# A nanobody against the helical face of Death on curing protein

An arginine stands at one edge of this site on Death on curing protein from Eubacteriales, placing a positive charge beside a largely hydrophobic stretch of helices. The binder is a nanobody of 122 residues. All structures and outcomes described here come from computation, and none has been measured.

Target sequence: MITLTKDQIIMLHEAIYERYGGALGVLNEGMLDSALQAPFQTFGGEELYPETKDKIIRLAYGLIKNHSFRDGNKRIGALVLLTLLEINGYHVNASNEEFVDIIMGIAASEKDDEDLKKWVEKHIGS

Starting nanobody: QVQLVESGGGLVQPGGSLRLSCAASGFSIRDGLMGWYRQAPGKQRELVARFFEDVLRVYADSVKGRFTISGDNAKNTVYLQMNSLKPEDTAVYYCNARVLFFTYRGDRPDYWGQGTQVTVSS

Predicted complex (target, then binder):
């Protein structure tokens, strides 16, 4: 899996802040660490998220929901989801409007990580 | 309307260097997840590098340490500096942009340039 480091994610968030405003900074570093670690969790020696795409989905979901940053959690989660899918060989076939709709549903707790997984599986591929 | 125009491709000997340019119009490259892809004959198109602002630069393992992606916001242009070129780098190189959803709400998922040929041969 090609991935982004914690520092790269923080730098991406800073770029979003500089463009679109909001409160700068990490609000809860423990929650950021939790979002970064969740994709690699094991139970009984088995990965909970064995496939690359499922790791990416779990990471993005955590970034949206964990409130790791003071502001811009939806935007960083969306940017990370798109970037990691693309760099790991998944072509995302969705308009920006469709993408905004699923991200907003996740943020509003109207959709969960299983809904995000179904959405991603529907939109990757030709 | 969004347009991407690549330039800088050509024929070069192994070990040589080329710089590709991607001039963008219709949006600011600051608002785009910018990238370079390549497609060799008989192979699938693959990601070479991704760029967002001065904060995100991601490279395929095959080009790390040899290729550098960068942007010039004033010229609205993204560059790919290719050093230590090898025959396996021979491909058509495409500029790609996904204009970010929070500044642009188009129906298209992303935009592609026409491609520029890079040939590395002795």
């Amino acid at each position: 899996m090609i991935t982004l480091t914690k520092d790269q994610i923080i730098m991406l968030h800073e770029a979003i802040y500089e463009r679109y405003g909001g409160a700068l900074g990490v609000l809860n570093e423990g929650m950021l660490d939790s979002a970064l670690q969740a994709p690699f969790q094991t139970f009984g020696g088995e990965e909970l998220y064995p496939e690359t795409k499922d790791k990416i989905i779990r990471l993005a979901y955590g970034l949206i929901k964990n409130h790791s940053f003071r502001d811009g959690n939806k935007r960083i989660g969306a940017l990370v989801l798109l970037t990691l899918l693309e760099i790991n060989g998944y072509h995302v076939n969705a308009s920006n409007e469709e993408f905004v709709d699923i991200i907003m549903g996740i943020a509003a707790s109207e959709k969960d990580d299983e809904d995000l997984k179904k959405w991603v599986e529907k939109h990757i591929g030709s | 309307q969004v347009q991407l125009v690549e330039s800088g491709g050509g024929l070069v000997q192994p070990g040589g260097s080329l710089r590709l340019s991607c001039a963008a119009s219709g949006f600011s490259i600051r608002d785009g997840l910018m990238g370079w892809y390549r497609q060799a004959p008989g192979k699938q198109r693959e990601l070479v590098a991704r760029f967002f602002e001065d904060v995100l630069r991601v490279y395929a393992d095959s080009v790390k340490g040899r290729f550098t992606i960068s942007g010039d916001n004033a010229k609205n242009t993204v560059y790919l500096q290719m050093n230590s070129l090898k025959p396996e780098d021979t491909a058509v190189y495409y500029c790609n942009a996904r204009v970010l959803f929070f500044t642009y709400r188009g129906d298209r998922p992303d935009y592609w340039g026409q491609g520029t040929q890079v040939t590395v041969s002795s």

Numbering runs sequentially along each chain and follows no antibody scheme. The arginine is target R19, which initially forms salt bridges with binder D31 in CDR1 and E53 in CDR2. CDR2 also covers target M11, L12, L79 and I87, while CDR3 reaches from target Y20 across A78 and F99 to the loop at H91–S95. Each candidate is built from, and compared with, the best design so far, called the working design. Replacements always refer to the nanobody.

## CDR3 and the target loop

The first candidate combines D31E, R105T and P109D, and it comes out behind in the prediction. Binder D31 had paired with target R19 and hydrogen-bonded to Y20, P109 had rested on target A94, and R105 had only grazed the surface. The candidate has no reliable pose, so a longer acid at 31 and a new charge at 109 both remain suspects.

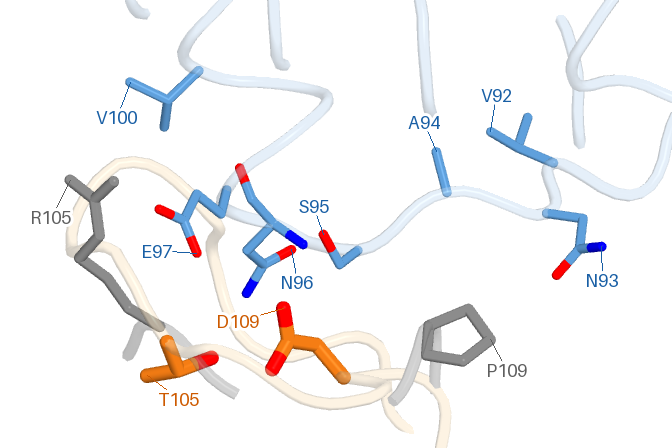
P109D and R105T, laid onto the earlier pose near target A94, N96 and V100, with old side chains gray, new ones orange and target residues blue. In every panel, a dashed line is a polar contact in that particular model; a bond that most other predictions lack is treated as absent in the text.

D110E is predicted to be harmless. The longer acid hydrogen-bonds to target H91, which the aspartate scarcely reached. Elsewhere binder L33 leaves target T83 and binder R98 leaves target L82, perhaps offsetting the gain. The replacement is not kept.

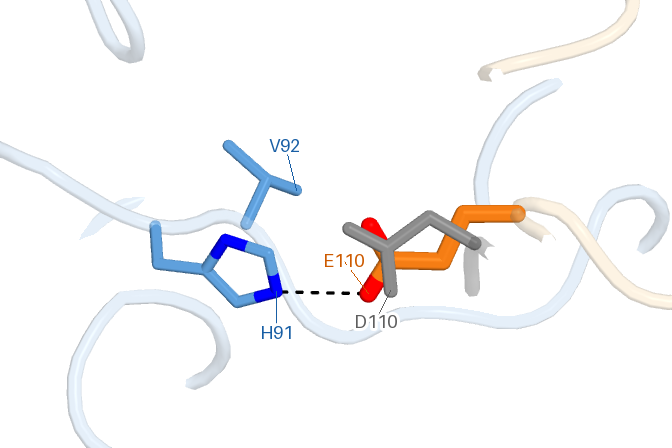
D110E beside target H91 and V92.

## The hydrophobic helices

V58I with F101Y leaves the prediction about level and is set aside. Isoleucine lies against target I87 just as valine did. The tyrosine, however, gives up phenylalanine's place among target A78, N96, F99 and V100 and meets Y20 as the pose shifts. Its hydroxyl may fit that mostly nonpolar patch poorly, though the rearranged complex fares no worse.

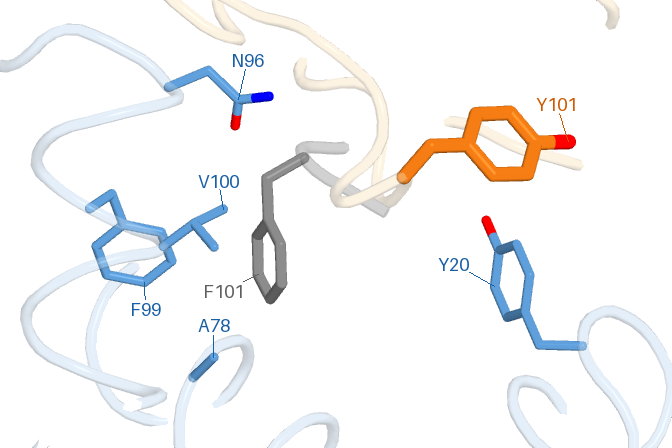
F101Y with target Y20, A78, N96, F99 and V100.

R30V, L33V and V55E together are predicted to be very harmful, and no dependable pose remains. Binder R30 had held target R19 through packing and a backbone hydrogen bond, L33 had touched target T83, and V55 had covered target M11 and L12. A carboxylate against those two greasy side chains is a plausible cost, but it is not tested alone.

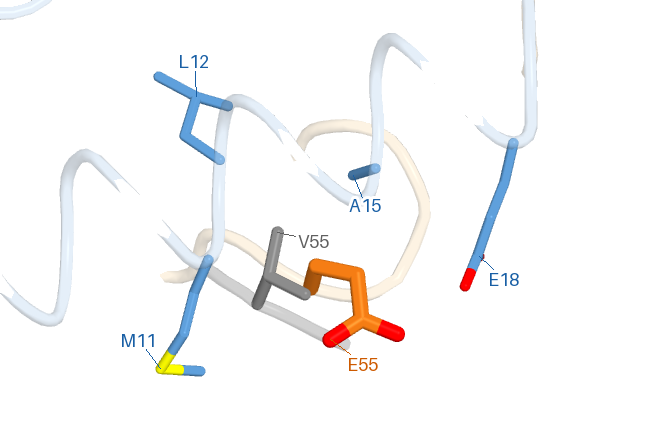
V55E near target M11, L12, A15 and E18.

The pair F52G and P109K also comes out far behind, without a trustworthy pose. Glycine removes the ring that covered target L12 and L79, and lysine brings a charge to where proline met target A94. Either could undermine an interface that relies on nonpolar contact.

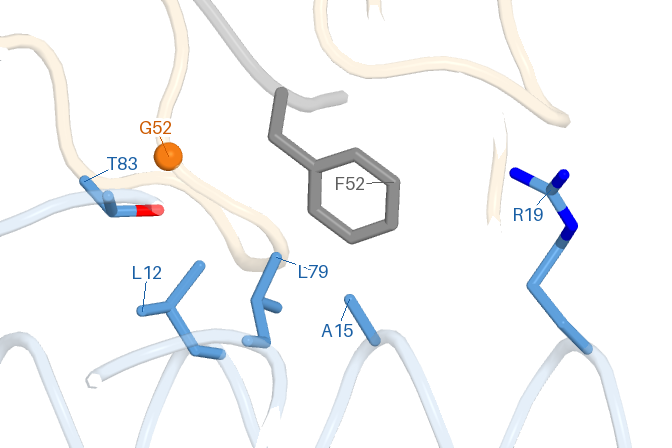
F52G, laid onto the earlier pose, with target L12, A15, R19, L79 and T83.

## Along the length of CDR3

P109G with D110L makes little difference to the prediction and is not adopted. Glycine loses proline's contact with target A94, and leucine only brushes target V92 and A94. Proline at 109 therefore seems dispensable, at least alongside this leucine.

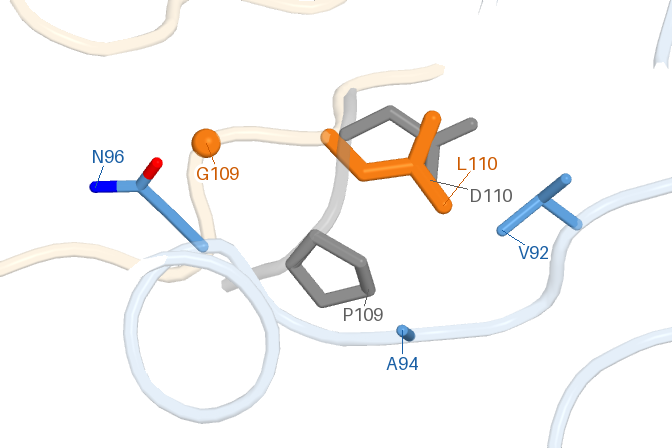
P109G and D110L near target V92, A94 and N96, with the old binder laid onto the new pose.

L100T and F102D put the next candidate far behind, with no settled pose. Binder L100 had packed against target L79, and F102 against target Y20 and R75. Although aspartate might seem a natural partner for R75, the two replacements strip away much hydrophobic surface, which probably matters more.

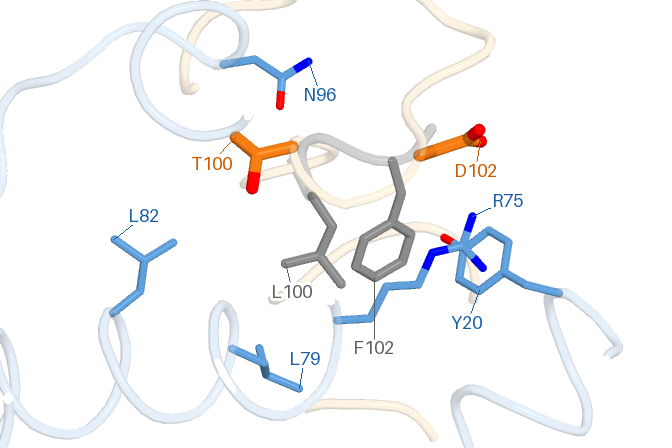
F102D and L100T with target Y20, R75, L79, L82 and N96.

F101P, made alone, is predicted to be helpful and enters the working design. Proline keeps contact with target F99 and adds L82, while giving up A78, N96 and V100. Its neighbor, binder F102, leaves target Y20 and gains K74 and V100. The compact ring may restrain the loop and make room for that neighbor to settle against the helices.

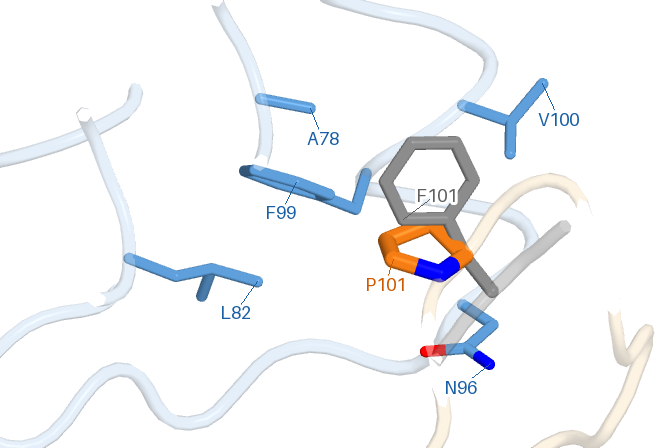
F101P among target A78, L82, N96, F99 and V100.

With E53Y, F102R and R108H, the candidate falls behind in the prediction. Tyrosine at 53 trades a salt bridge with target R19 for contact with A15. Arginine at 102 touches only target Y20 in a shifted pose, where phenylalanine had reached K74, R75, A78, V100 and I103. Repulsion from the two basic residues may contribute. Position 108 stays peripheral.

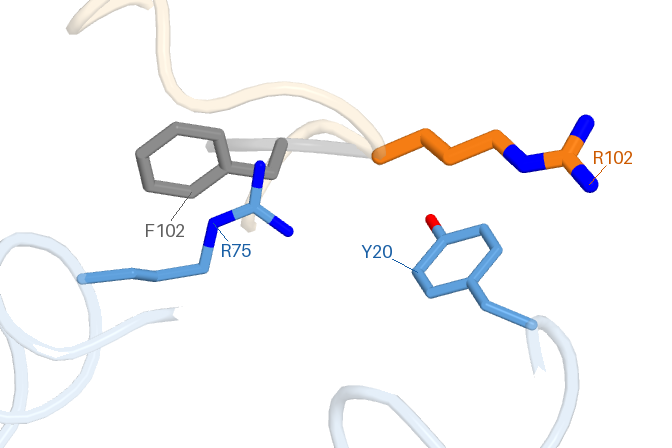
F102R near target Y20 and R75, with the old binder laid onto the new pose.

F102W and P109M come out ahead together, and both are carried forward. Tryptophan spans target Y20, R75, A78, V100 and I103. Methionine extends beyond proline's small footprint at target N93 and A94 to lie against L82, V92, A94, S95 and F99. Each adds nonpolar bulk, so the credit cannot be divided. The gain comes even though binder R98 loses its salt bridge with target E86.

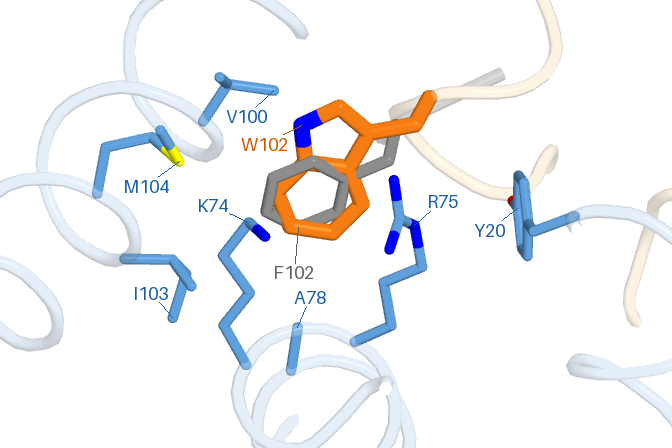
F102W with target Y20, K74, R75, A78, V100, I103 and M104.

## The polar rim

E53D with T103S is predicted to be harmless, and the working design stays as it is. The shorter acid still pairs with target R19 and still sits near the like charge of E18. Serine keeps threonine's contact with target Y20 and adds a hydrogen bond, with no evident benefit.

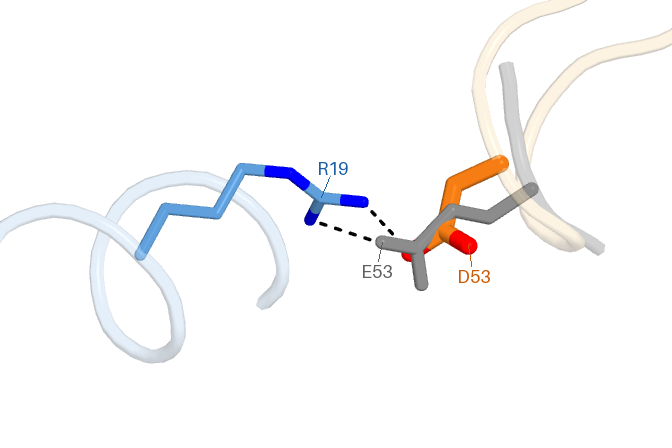
E53D next to target R19.

Reversing a charge with R108E leaves the prediction essentially unchanged, so it is not retained here. Arginine barely reaches target N96, and glutamate merely skims A94 and N96. A side chain so loosely engaged can apparently carry either sign.

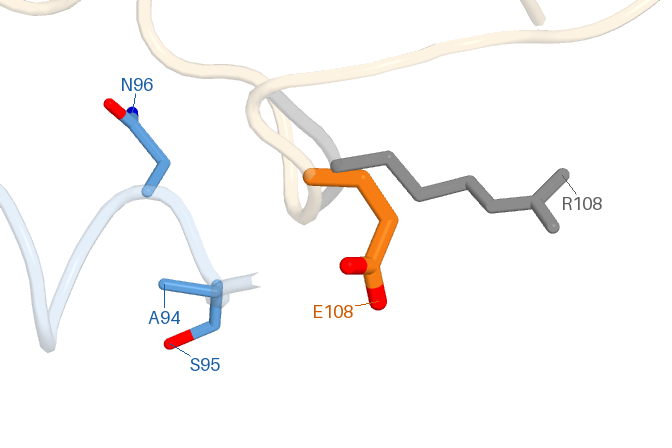
R108E near target A94, S95 and N96.

## The central helices and their flanks

F52Y, R98I and R105K are predicted to be helpful as a set and join the working design. Tyrosine covers target L12 and L79, where phenylalanine had most recently touched L12, A15 and R19. Isoleucine rests against target E86, replacing arginine's contacts with L82 and H91, while lysine at 105 hardly meets the target. Binder D31 also regains its hydrogen bond to target Y20. This candidate alone cannot show which replacement matters most.

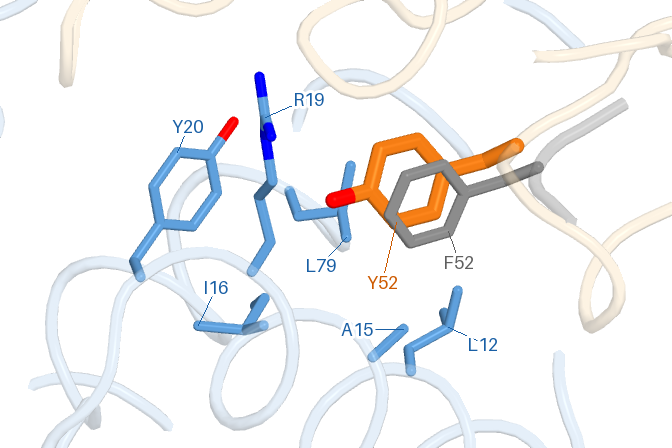
F52Y with target L12, A15, I16, R19, Y20 and L79.

W102D with M109Q comes out far behind and yields no credible pose. Tryptophan had covered target Y20, R75 and A78. Methionine had packed against target N96 and F99, with a backbone hydrogen bond to A94. Both positions turn polar at once, and the likely cost is lost hydrophobic packing, as with the earlier aspartate at 102.

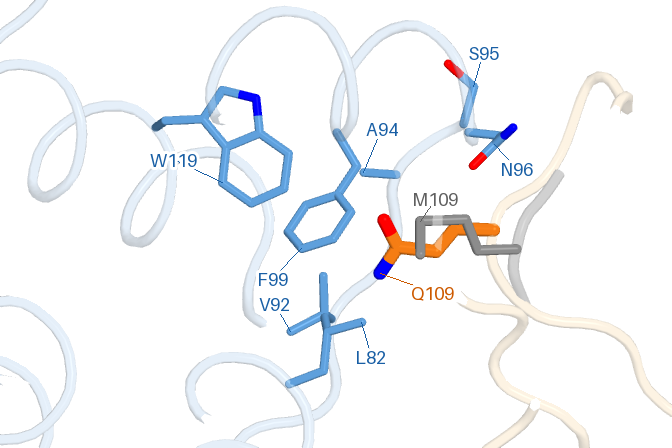
M109Q with target L82, V92, A94, S95, N96 and F99.

The combination of S28D, V58I and R108E comes out ahead and becomes the working design. Aspartate forms a salt bridge with target R19, which serine barely reached. Isoleucine keeps the contact with target I87, and glutamate gives up a hydrogen bond that arginine had made with target N93. Since V58I and R108E each appeared in level candidates before, the new salt bridge is the likeliest explanation, although it is not isolated.

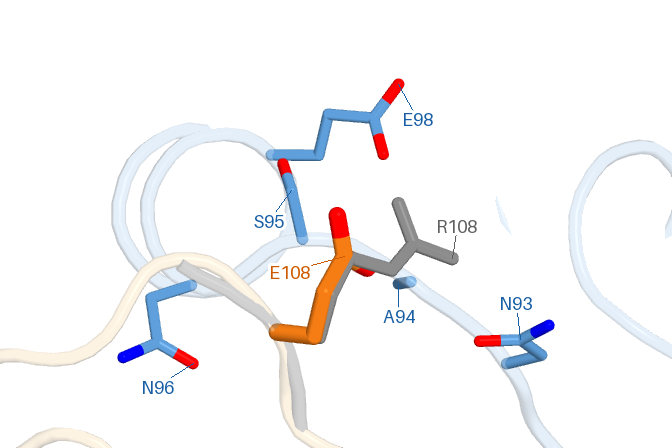
R108E beside target N93, A94, S95, N96 and E98.

Restoring arginine through I98R is predicted to be very harmful. It packs against target L82 and hydrogen-bonds to H91 and the backbone of V92, whereas isoleucine simply rested on E86. Yet binder M109 loses its backbone bond to target A94, W102 leaves target Y20, and R50 loses its packing on target E86. The long, charged side chain appears to disturb its neighbors more than its own bonds repay. This single replacement shows that isoleucine is strongly preferred to arginine in this setting.

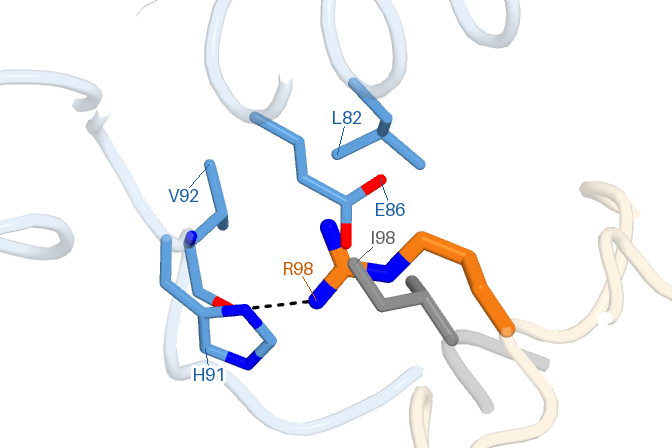
I98R with target L82, E86, H91 and V92.

D28P, Y52W and I98L leave their candidate far behind in the prediction. Proline forfeits the salt bridge with target R19. Tryptophan adds target A15 and I16 to the tyrosine's contacts, and leucine adds V92, but binder D31 loses its packing on target Y20 and V55 leaves target M11. The larger ring may crowd its neighbors, though the contacts do not fully explain so large a drop.

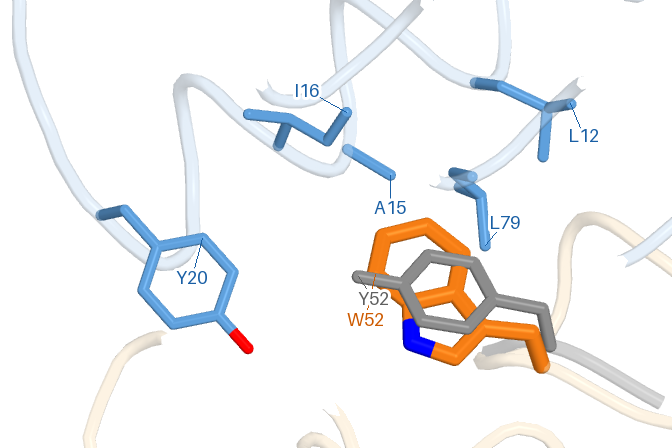
Y52W with target L12, A15, I16, Y20 and L79.

## The whole interface

The best design overall carries S28D, F52Y, V58I, R98I, F101P, F102W, R105K, R108E and P109M. It comes out far ahead of the starting nanobody in the prediction, and its interface is modelled with confidence.

Final nanobody: QVQLVESGGGLVQPGGSLRLSCAASGFDIRDGLMGWYRQAPGKQRELVARFYEDVLRIYADSVKGRFTISGDNAKNTVYLQMNSLKPEDTAVYYCNAIVLPWTYKGDEMDYWGQGTQVTVSS

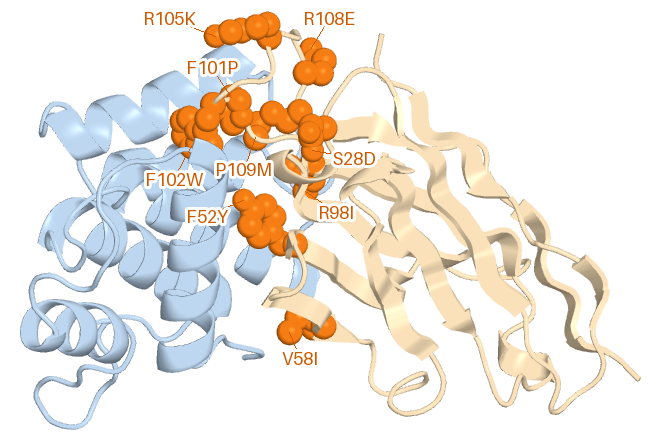
The final complex, with the target pale blue, the binder pale orange and side chains that differ from the start shown as orange spheres.

The predictions favor a hydrophobic center built mainly from CDR3. Binder position 102 suits a large aromatic ring against target Y20, R75 and A78. Position 101 suits proline beside target F99 and V100, and 109 suits methionine lying along target A94–N96 and F99. At 98, isoleucine against target E86 is favored over arginine, even though arginine makes more hydrogen bonds.

In CDR2, the favored arrangement is tyrosine or phenylalanine at 52 over target L12 and L79, with aliphatic residues at 55 and 58 against target M11, L12 and I87. Charge is best placed at the edges, where binder D28 and D31 pair with target R19 and binder R50 pairs with target E86. Positions 108 and 110 tolerate varied side chains.

The predictions argue against charged residues at 102, charged or polar ones at 109, an acid at 55, and glycine or tryptophan at 52, with the caution that each was tried only alongside other replacements. Added contacts or hydrogen bonds are not enough in themselves: the favored side chains are those that fit while leaving the surrounding interface well packed.